# Reading a minibinder interface on a MerR family regulator

The target is a MerR family transcriptional regulator from Pseudomonadota, possibly a single domain of the full protein.

Target sequence: MTKQEFLISADLQEQTLEFWLEQRWLIPDETATEARFTDCDIARASLIHDLQRDFGVNDAGVALILHLVDQLHGVREALSLLEETTSLKSRG

The site is mostly helical. Its hydrophobic middle includes Leu47, Leu51, Phe55, Ile65, Leu68 and Val69, bordered by charged residues such as Arg44, Asp50, Asp54 and Arg76. The binder is a helical miniprotein of 85 residues.

Starting binder: SEKLDRLVERIAEYFELARRERGEDLSEEELDEIIADAIIAAFIILAAVEGDEEAYEIAERHIEDNDEDFEEFMELYERVKRELQ

Backbone model:
Amino acid sequence: MTKQEFLISADLQEQTLEFWLEQRWLIPDETATEARFTDCDIARASLIHDLQRDFGVNDAGVALILHLVDQLHGVREALSLLEETTSLKSRG
Amino acid sequence: SEKLDRLVERIAEYFELARRERGEDLSEEELDEIIADAIIAAFIILAAVEGDEEAYEIAERHIEDNDEDFEEFMELYERVKRELQ
Repeated sequence: MTKQEFLISADLQEQTLEFWLEQRWLIPDETATEARFTDCDIARASLIHDLQRDFGVNDAGVALILHLVDQLHGVREALSLLEETTSLKSRG
Repeated sequence: SEKLDRLVERIAEYFELARRERGEDLSEEELDEIIADAIIAAFIILAAVEGDEEAYEIAERHIEDNDEDFEEFMELYERVKRELQ
């Protein structure tokens, strides 16, 4: 979806989105001439909103929690891929 | 609580959509893993935000069982806990 569609769907103001992009709280796919946003980005934005609104998490906390969540999610797959890749490279 | 349930739901949806965006076909077993991971992440967040010692012990046990980045993950968790207090 476009940036304008994403702002509406994620309930964001443009200046808020620019801040989140600058902080890398959102990392949209930029392979096209303009940034493209997905349903995954909407879900991530909803998580950020809940952290701020329901749990009162400050900006530093949001950044760390997002890193923790991404590390938990990515570690399971990344570790499996790294183990396989490392074994192949060693032979290689 | 309703806050915890909503947090689990948000994280599970995020994890599912992230995997589907990578082109993964998700089996029922993989969806169950996503929900389990979302529950653990929610307890880690709850422990960090509210200092809930029971939630911390649950998260620690899960991390130890999957231990390849355990020290780095625990350092990050302690920083989150410190920043939120």

All structures and binding effects here are computed, and none has been measured. Each design makes substitutions in the best binder so far, called the parent, and is compared with it.

## Helix 1 and the edges of the site

The first design changes alanine 18 to methionine and arginine 19 to serine, both in helix 1, and the modelled interface holds level. Met18 rests against the target's Cys40 and His73, which alanine only grazes, while Ser19 replaces packing on His73 with a hydrogen bond. The added contact brings no net gain, so the parent stays.

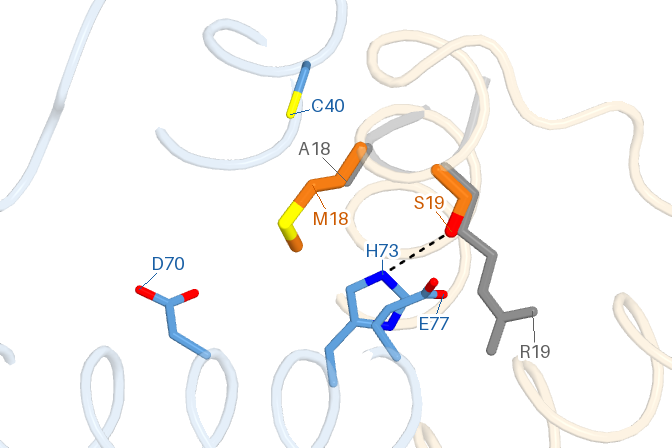
Alanine 18 to methionine and arginine 19 to serine near target Cys40, Asp70, His73 and Glu77, with old side chains gray, new ones orange and target residues blue. Each close-up shows one of several predicted models, with close polar atoms joined by dashes; the description keeps to bonds found in a majority of the models.

Arginine 19 to serine returns alongside glutamate 13 to threonine (helix 1), aspartate 37 to glutamate (helix 2) and glutamate 83 to valine (helix 4). The modelled interface improves. Glu37 keeps the salt bridge to the target's Arg76 and, like Ser19, hydrogen-bonds to its His73. Val83 lies against target Ala60 and Leu64, plausibly better company for valine than for a carboxylate, while Thr13 largely lets go of target Ala43. The credit cannot be divided, and all four substitutions carry forward.

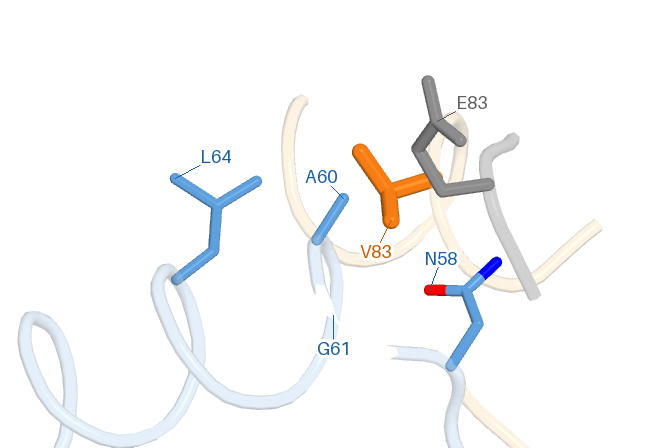
Glutamate 83 to valine beside target Asn58, Ala60, Gly61 and Leu64.

With leucine 7 to alanine in helix 1, the modelled interface deteriorates. Ala7 still meets the target's Phe55, but a methyl group probably covers much less of the ring than leucine does. Leucine stays.

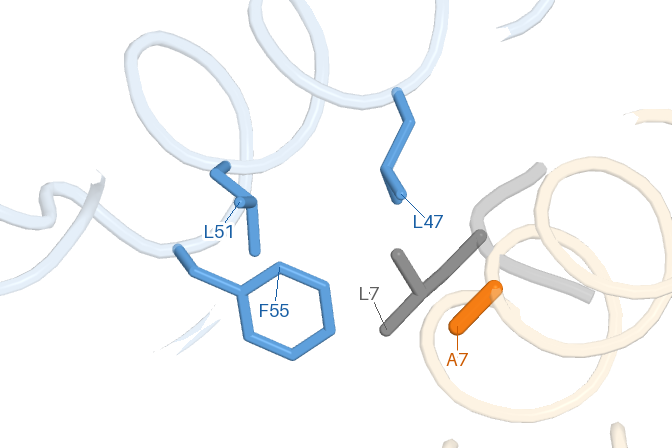
Leucine 7 to alanine facing target Leu47, Leu51 and Phe55.

## Helix 4 and the surface around target Cys40

Pairing aspartate 69 to tyrosine, in the loop before helix 4, with leucine 76 to arginine, within that helix, leaves the modelled interface about the same. Position 69 merely brushes the target, at Leu79 before and Leu72 after, and Arg76 gives up leucine's contact with target Gln71. Neither position seems to bear much load in this pose, and neither substitution is kept.

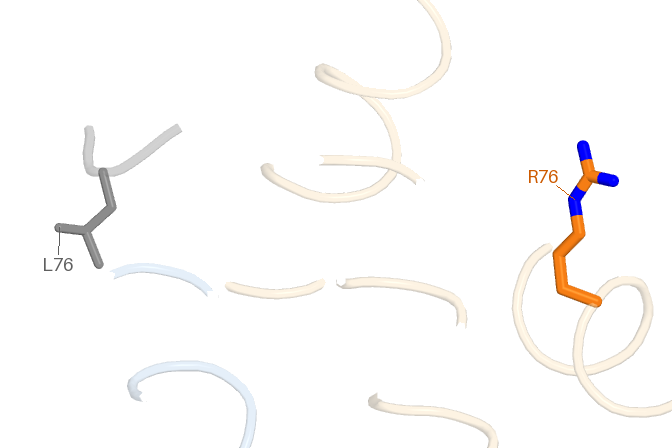
Leucine 76 to arginine, with the old binder laid onto the new pose and no target residue near enough to draw.

Next is glutamate 21 to tyrosine in helix 1, and the modelled interface deteriorates sharply. The parent's glutamate lies against the target's Thr38 and hydrogen-bonds to it. A bulky ring may be unable to reproduce that fit, though this design has no reliable pose to inspect. Glu21 remains.

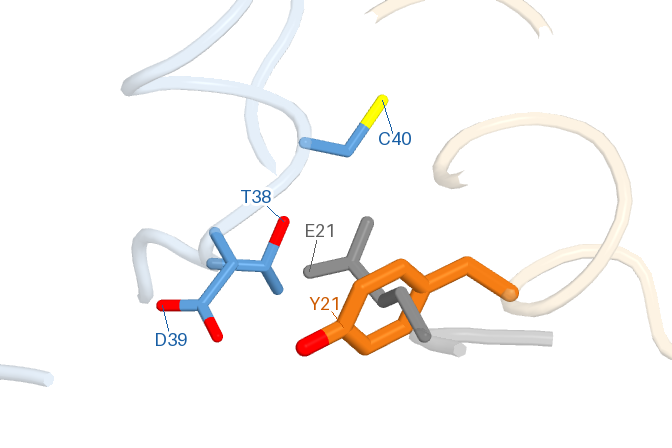
Glutamate 21 to tyrosine near target Thr38, Asp39 and Cys40.

Changing phenylalanine 73 to glutamine in helix 4 makes little difference to the modelled interface. Glutamine loses the ring's contact with target Gln71 but still reaches Leu72, suggesting that an aromatic is dispensable here in this pose. The parent is unchanged.

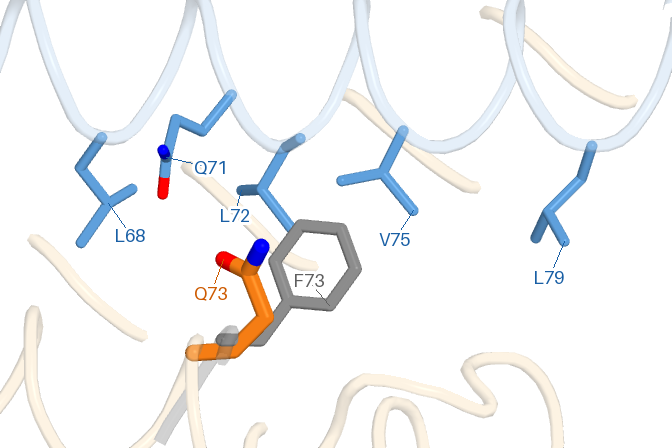
Phenylalanine 73 to glutamine among target Leu68, Gln71, Leu72, Val75 and Leu79.

Leucine 46 to glutamate in helix 2 comes with leucine 76 to arginine, and again the modelled interface is steady. Either side chain at 46 only skims the target's Phe55, and Arg76 leans on target Leu68 instead of Gln71. Both positions are probably exposed enough to tolerate charge, but the pair is not adopted.

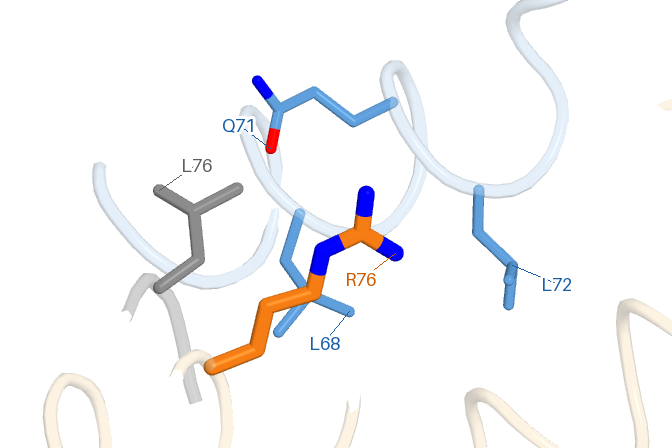
Leucine 76 to arginine beside target Leu68, Gln71 and Leu72.

When tyrosine 14 to tryptophan (helix 1) joins isoleucine 45 to methionine (helix 2), the modelled interface deteriorates severely. In the parent, Tyr14 nestles against target Cys40, Arg44 and Val69 and hydrogen-bonds to Arg44 and Asp70, while Ile45 touches target Ile65. Tryptophan is larger and lacks the hydroxyl, which makes it a suspect. With two substitutions and no trustworthy pose, that remains a guess. Both are dropped.

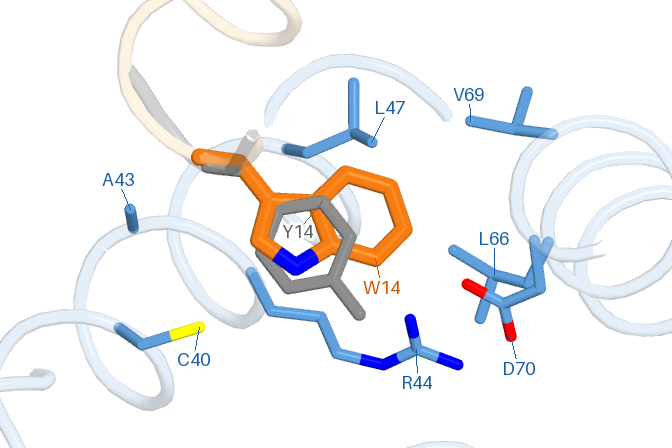
Tyrosine 14 to tryptophan near target Cys40, Arg44, Val69 and Asp70.

## The loop before helix 4 and the face toward target His73

Glutamate 68 to phenylalanine, in the binder's loop, improves the modelled interface. Neither side chain holds a steady contact with the target, so the contacts offer no direct explanation. Elsewhere, binder Arg6, Ile34 and Leu46 settle against target Asp50, His73 and Phe55 respectively, while binder Ile44 leaves target Leu68. The effect may be a subtle reseating. Phe68 joins the parent.

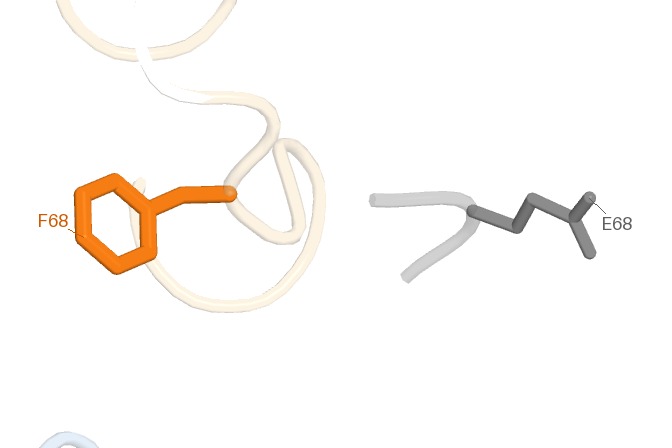
Glutamate 68 to phenylalanine, with the old binder laid onto the new pose and no target residue within drawing range.

One design combines arginine 6 to tyrosine, threonine 13 to alanine, phenylalanine 15 to isoleucine and arginine 22 to isoleucine, all in helix 1. The modelled interface deteriorates greatly. Tyr6 forfeits the salt bridge to target Asp54, and Ile15 loses both the packing on target Val69 and a backbone hydrogen bond to His73. Positions 13 and 22 hardly touch the target, so the losses at 6 and 15 are likelier causes, though neither is isolated. None is retained.

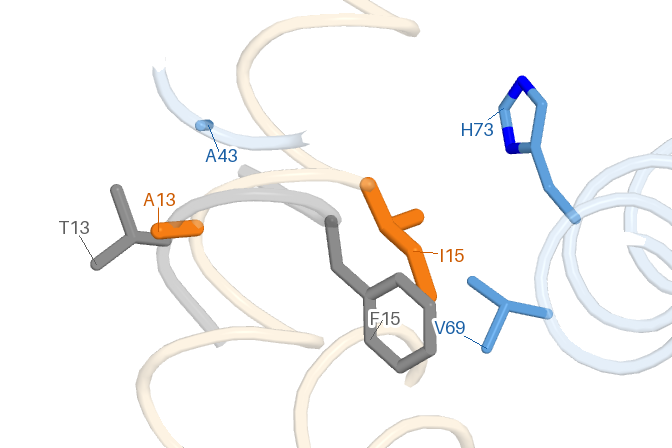
Phenylalanine 15 to isoleucine and threonine 13 to alanine near target Ala43, Val69 and His73.

With phenylalanine 15 to tyrosine and phenylalanine 73 to tyrosine, the modelled interface neither gains nor loses appreciably. Both rings keep their packing partners, and the new residues hydrogen-bond to the target backbone at Val69 and Leu72 respectively. Such bonds may only repay the cost of taking a hydroxyl out of water. The parent stands.

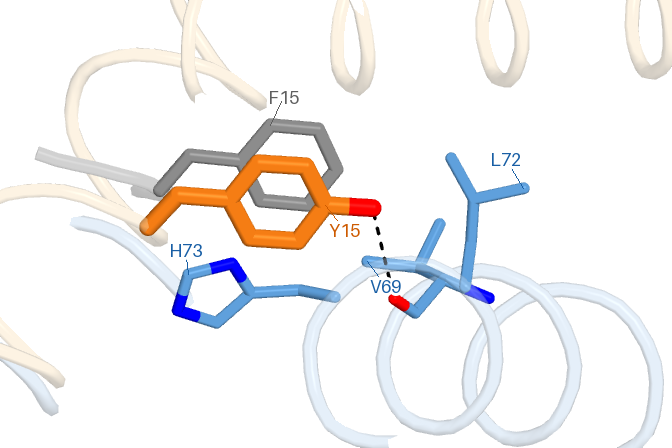
Phenylalanine 15 to tyrosine beside target Val69, Leu72 and His73.

The modelled interface deteriorates with alanine 18 to arginine plus leucine 84 to arginine, the latter near the end of helix 4. Arg18 forms a salt bridge with target Asp70, but binder Phe15 and Ile34 lose contacts with nearby His73. Arg84 abandons leucine's light touch on target Val57, Asn58 and Gly61. A new ion pair apparently does not cover these losses, and both substitutions are discarded.

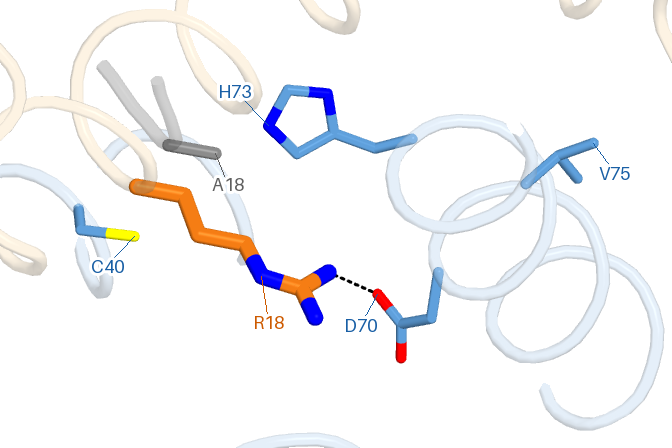
Alanine 18 to arginine near target Cys40, Asp70, His73 and Val75.

## The hydrophobic middle and its charged border

Isoleucine 45 to tyrosine, together with phenylalanine 73 to tyrosine, improves the modelled interface. Isoleucine reaches only target Ile65, whereas Tyr45 spreads across Val57, Gly61, Leu64 and Ile65, probably using the room beside the glycine. Tyr73 moves from target Leu72 to Val75. The whole pose shifts, bringing binder Leu4 onto target Phe55 and Leu7 onto Leu51, while Tyr14 loses its hydrogen bond to target Asp70. Tyr45 is a tempting explanation, but it is never tested alone. Both tyrosines carry forward.

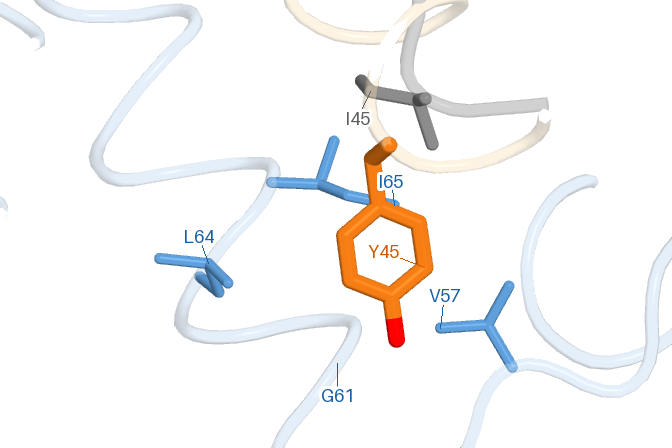
Isoleucine 45 to tyrosine against target Val57, Gly61, Leu64 and Ile65, with the old binder laid onto the new pose.

On this parent, leucine 46 to isoleucine with leucine 76 to glutamine makes the modelled interface deteriorate steeply. Ile46 still meets target Phe55, but Gln76 loses leucine's packing on target Val75 and Leu79, and binder Ile11 comes off target Leu47. Designs with arginine at 76 held level earlier, so the shifted pose may have given this leucine a hydrophobic job. Branching at 46 could also contribute. Both leucines stay.

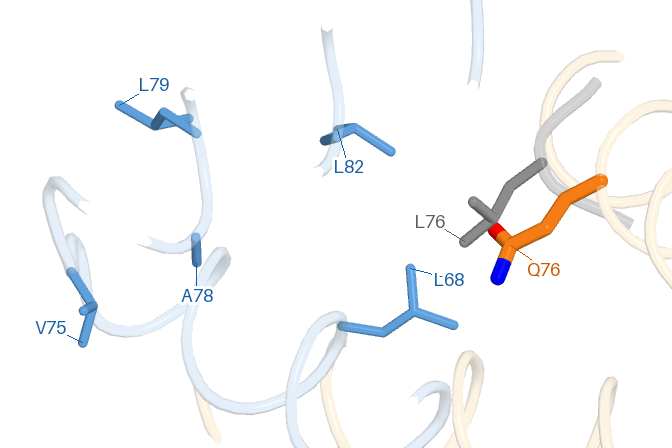
Leucine 76 to glutamine near target Leu68, Val75, Leu79 and Leu82.

After glutamate 24 to arginine, in the loop following helix 1, the modelled interface deteriorates. Neither residue has a lasting target contact, so the contacts leave this unexplained. Glutamate is kept.

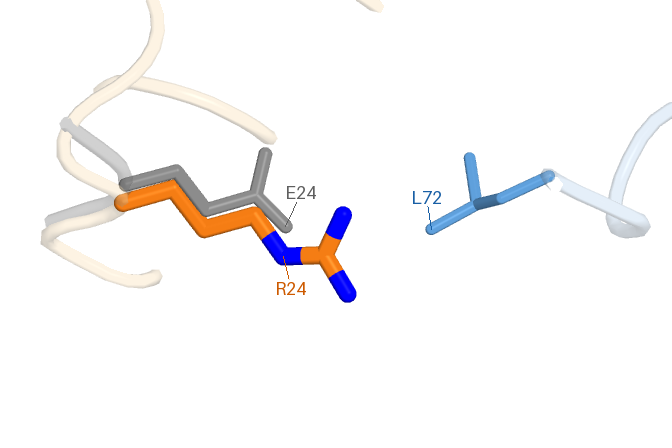
Glutamate 24 to arginine with target Leu72 nearby.

Arginine 6 to glutamate and arginine 10 to lysine, both in helix 1, cause the modelled interface to deteriorate heavily. Arg6 forms salt bridges with target Asp50 and Asp54, whereas Glu6 puts a negative charge beside them. Lys10 preserves the bridge to Asp50 and hydrogen-bonds to target Ser46, but loses Leu47. Repulsion is the likeliest cause, although the substitutions are not separated. The arginines remain.

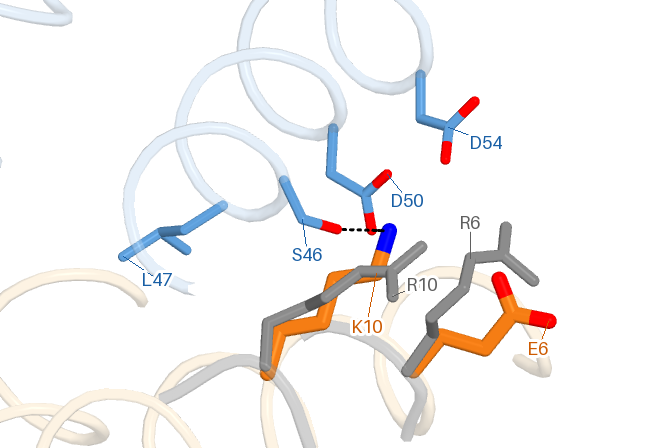
Arginine 6 to glutamate and arginine 10 to lysine facing target Ser46, Leu47, Asp50 and Asp54.

For glutamate 72 to proline in helix 4, the modelled interface deteriorates by a wide margin. Glu72 lies on target Val75 and forms a salt bridge with Arg76, and proline does neither. Lacking a backbone NH, it may also disturb the helix. The parent is retained.

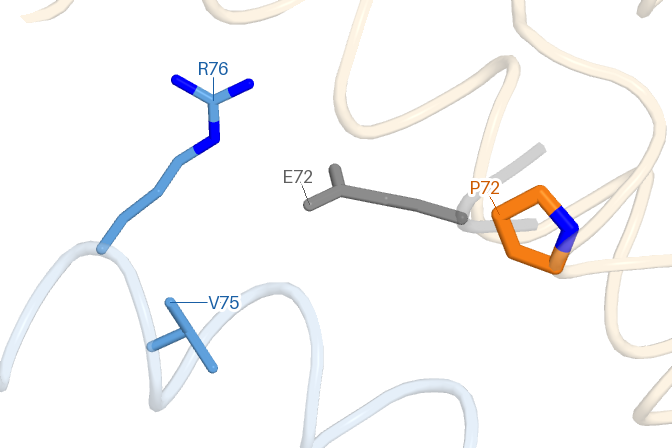
Glutamate 72 to proline beside target Val75 and Arg76.

## The interface as a whole

The best design carries Thr13, Ser19, Glu37, Tyr45, Phe68, Tyr73 and Val83. Its modelled interface is confidently placed and greatly improves on the start.

Final binder: SEKLDRLVERIATYFELASRERGEDLSEEELDEIIAEAIIAAFIYLAAVEGDEEAYEIAERHIEDNDFDFEEYMELYERVKRVLQ

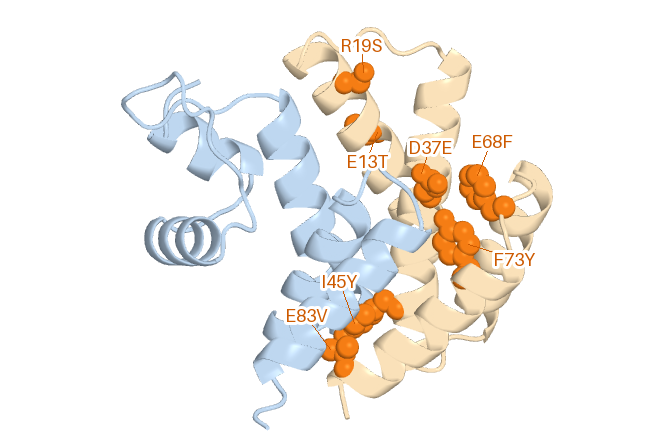
The final complex, with the target pale blue, the binder pale orange and side chains that differ from the start as orange spheres.

The predictions favor a hydrophobic center: leucine at binder position 7 against target Leu51 and Phe55, an aromatic at 15 on Val69, and tyrosine at 45 over the surface around Gly61. In the final pose, binder Leu76 adds nonpolar cover for target Val75 and Leu79. Of these, only position 7 is tested alone.

Around that center, they favor matched polar partners: binder Arg6 and Arg10 at the target's Asp50 and Asp54 patch, Tyr14 at target Arg44, Glu21 at target Thr38, and Glu72 at target Arg76. They disfavor shrinking Leu7, placing an acid by the aspartates, larger rings at 14 or 21, and proline at 72. Extra hydrogen bonds or salt bridges do not guarantee a predicted gain, and a position that tolerates substitution needs rechecking once the pose moves.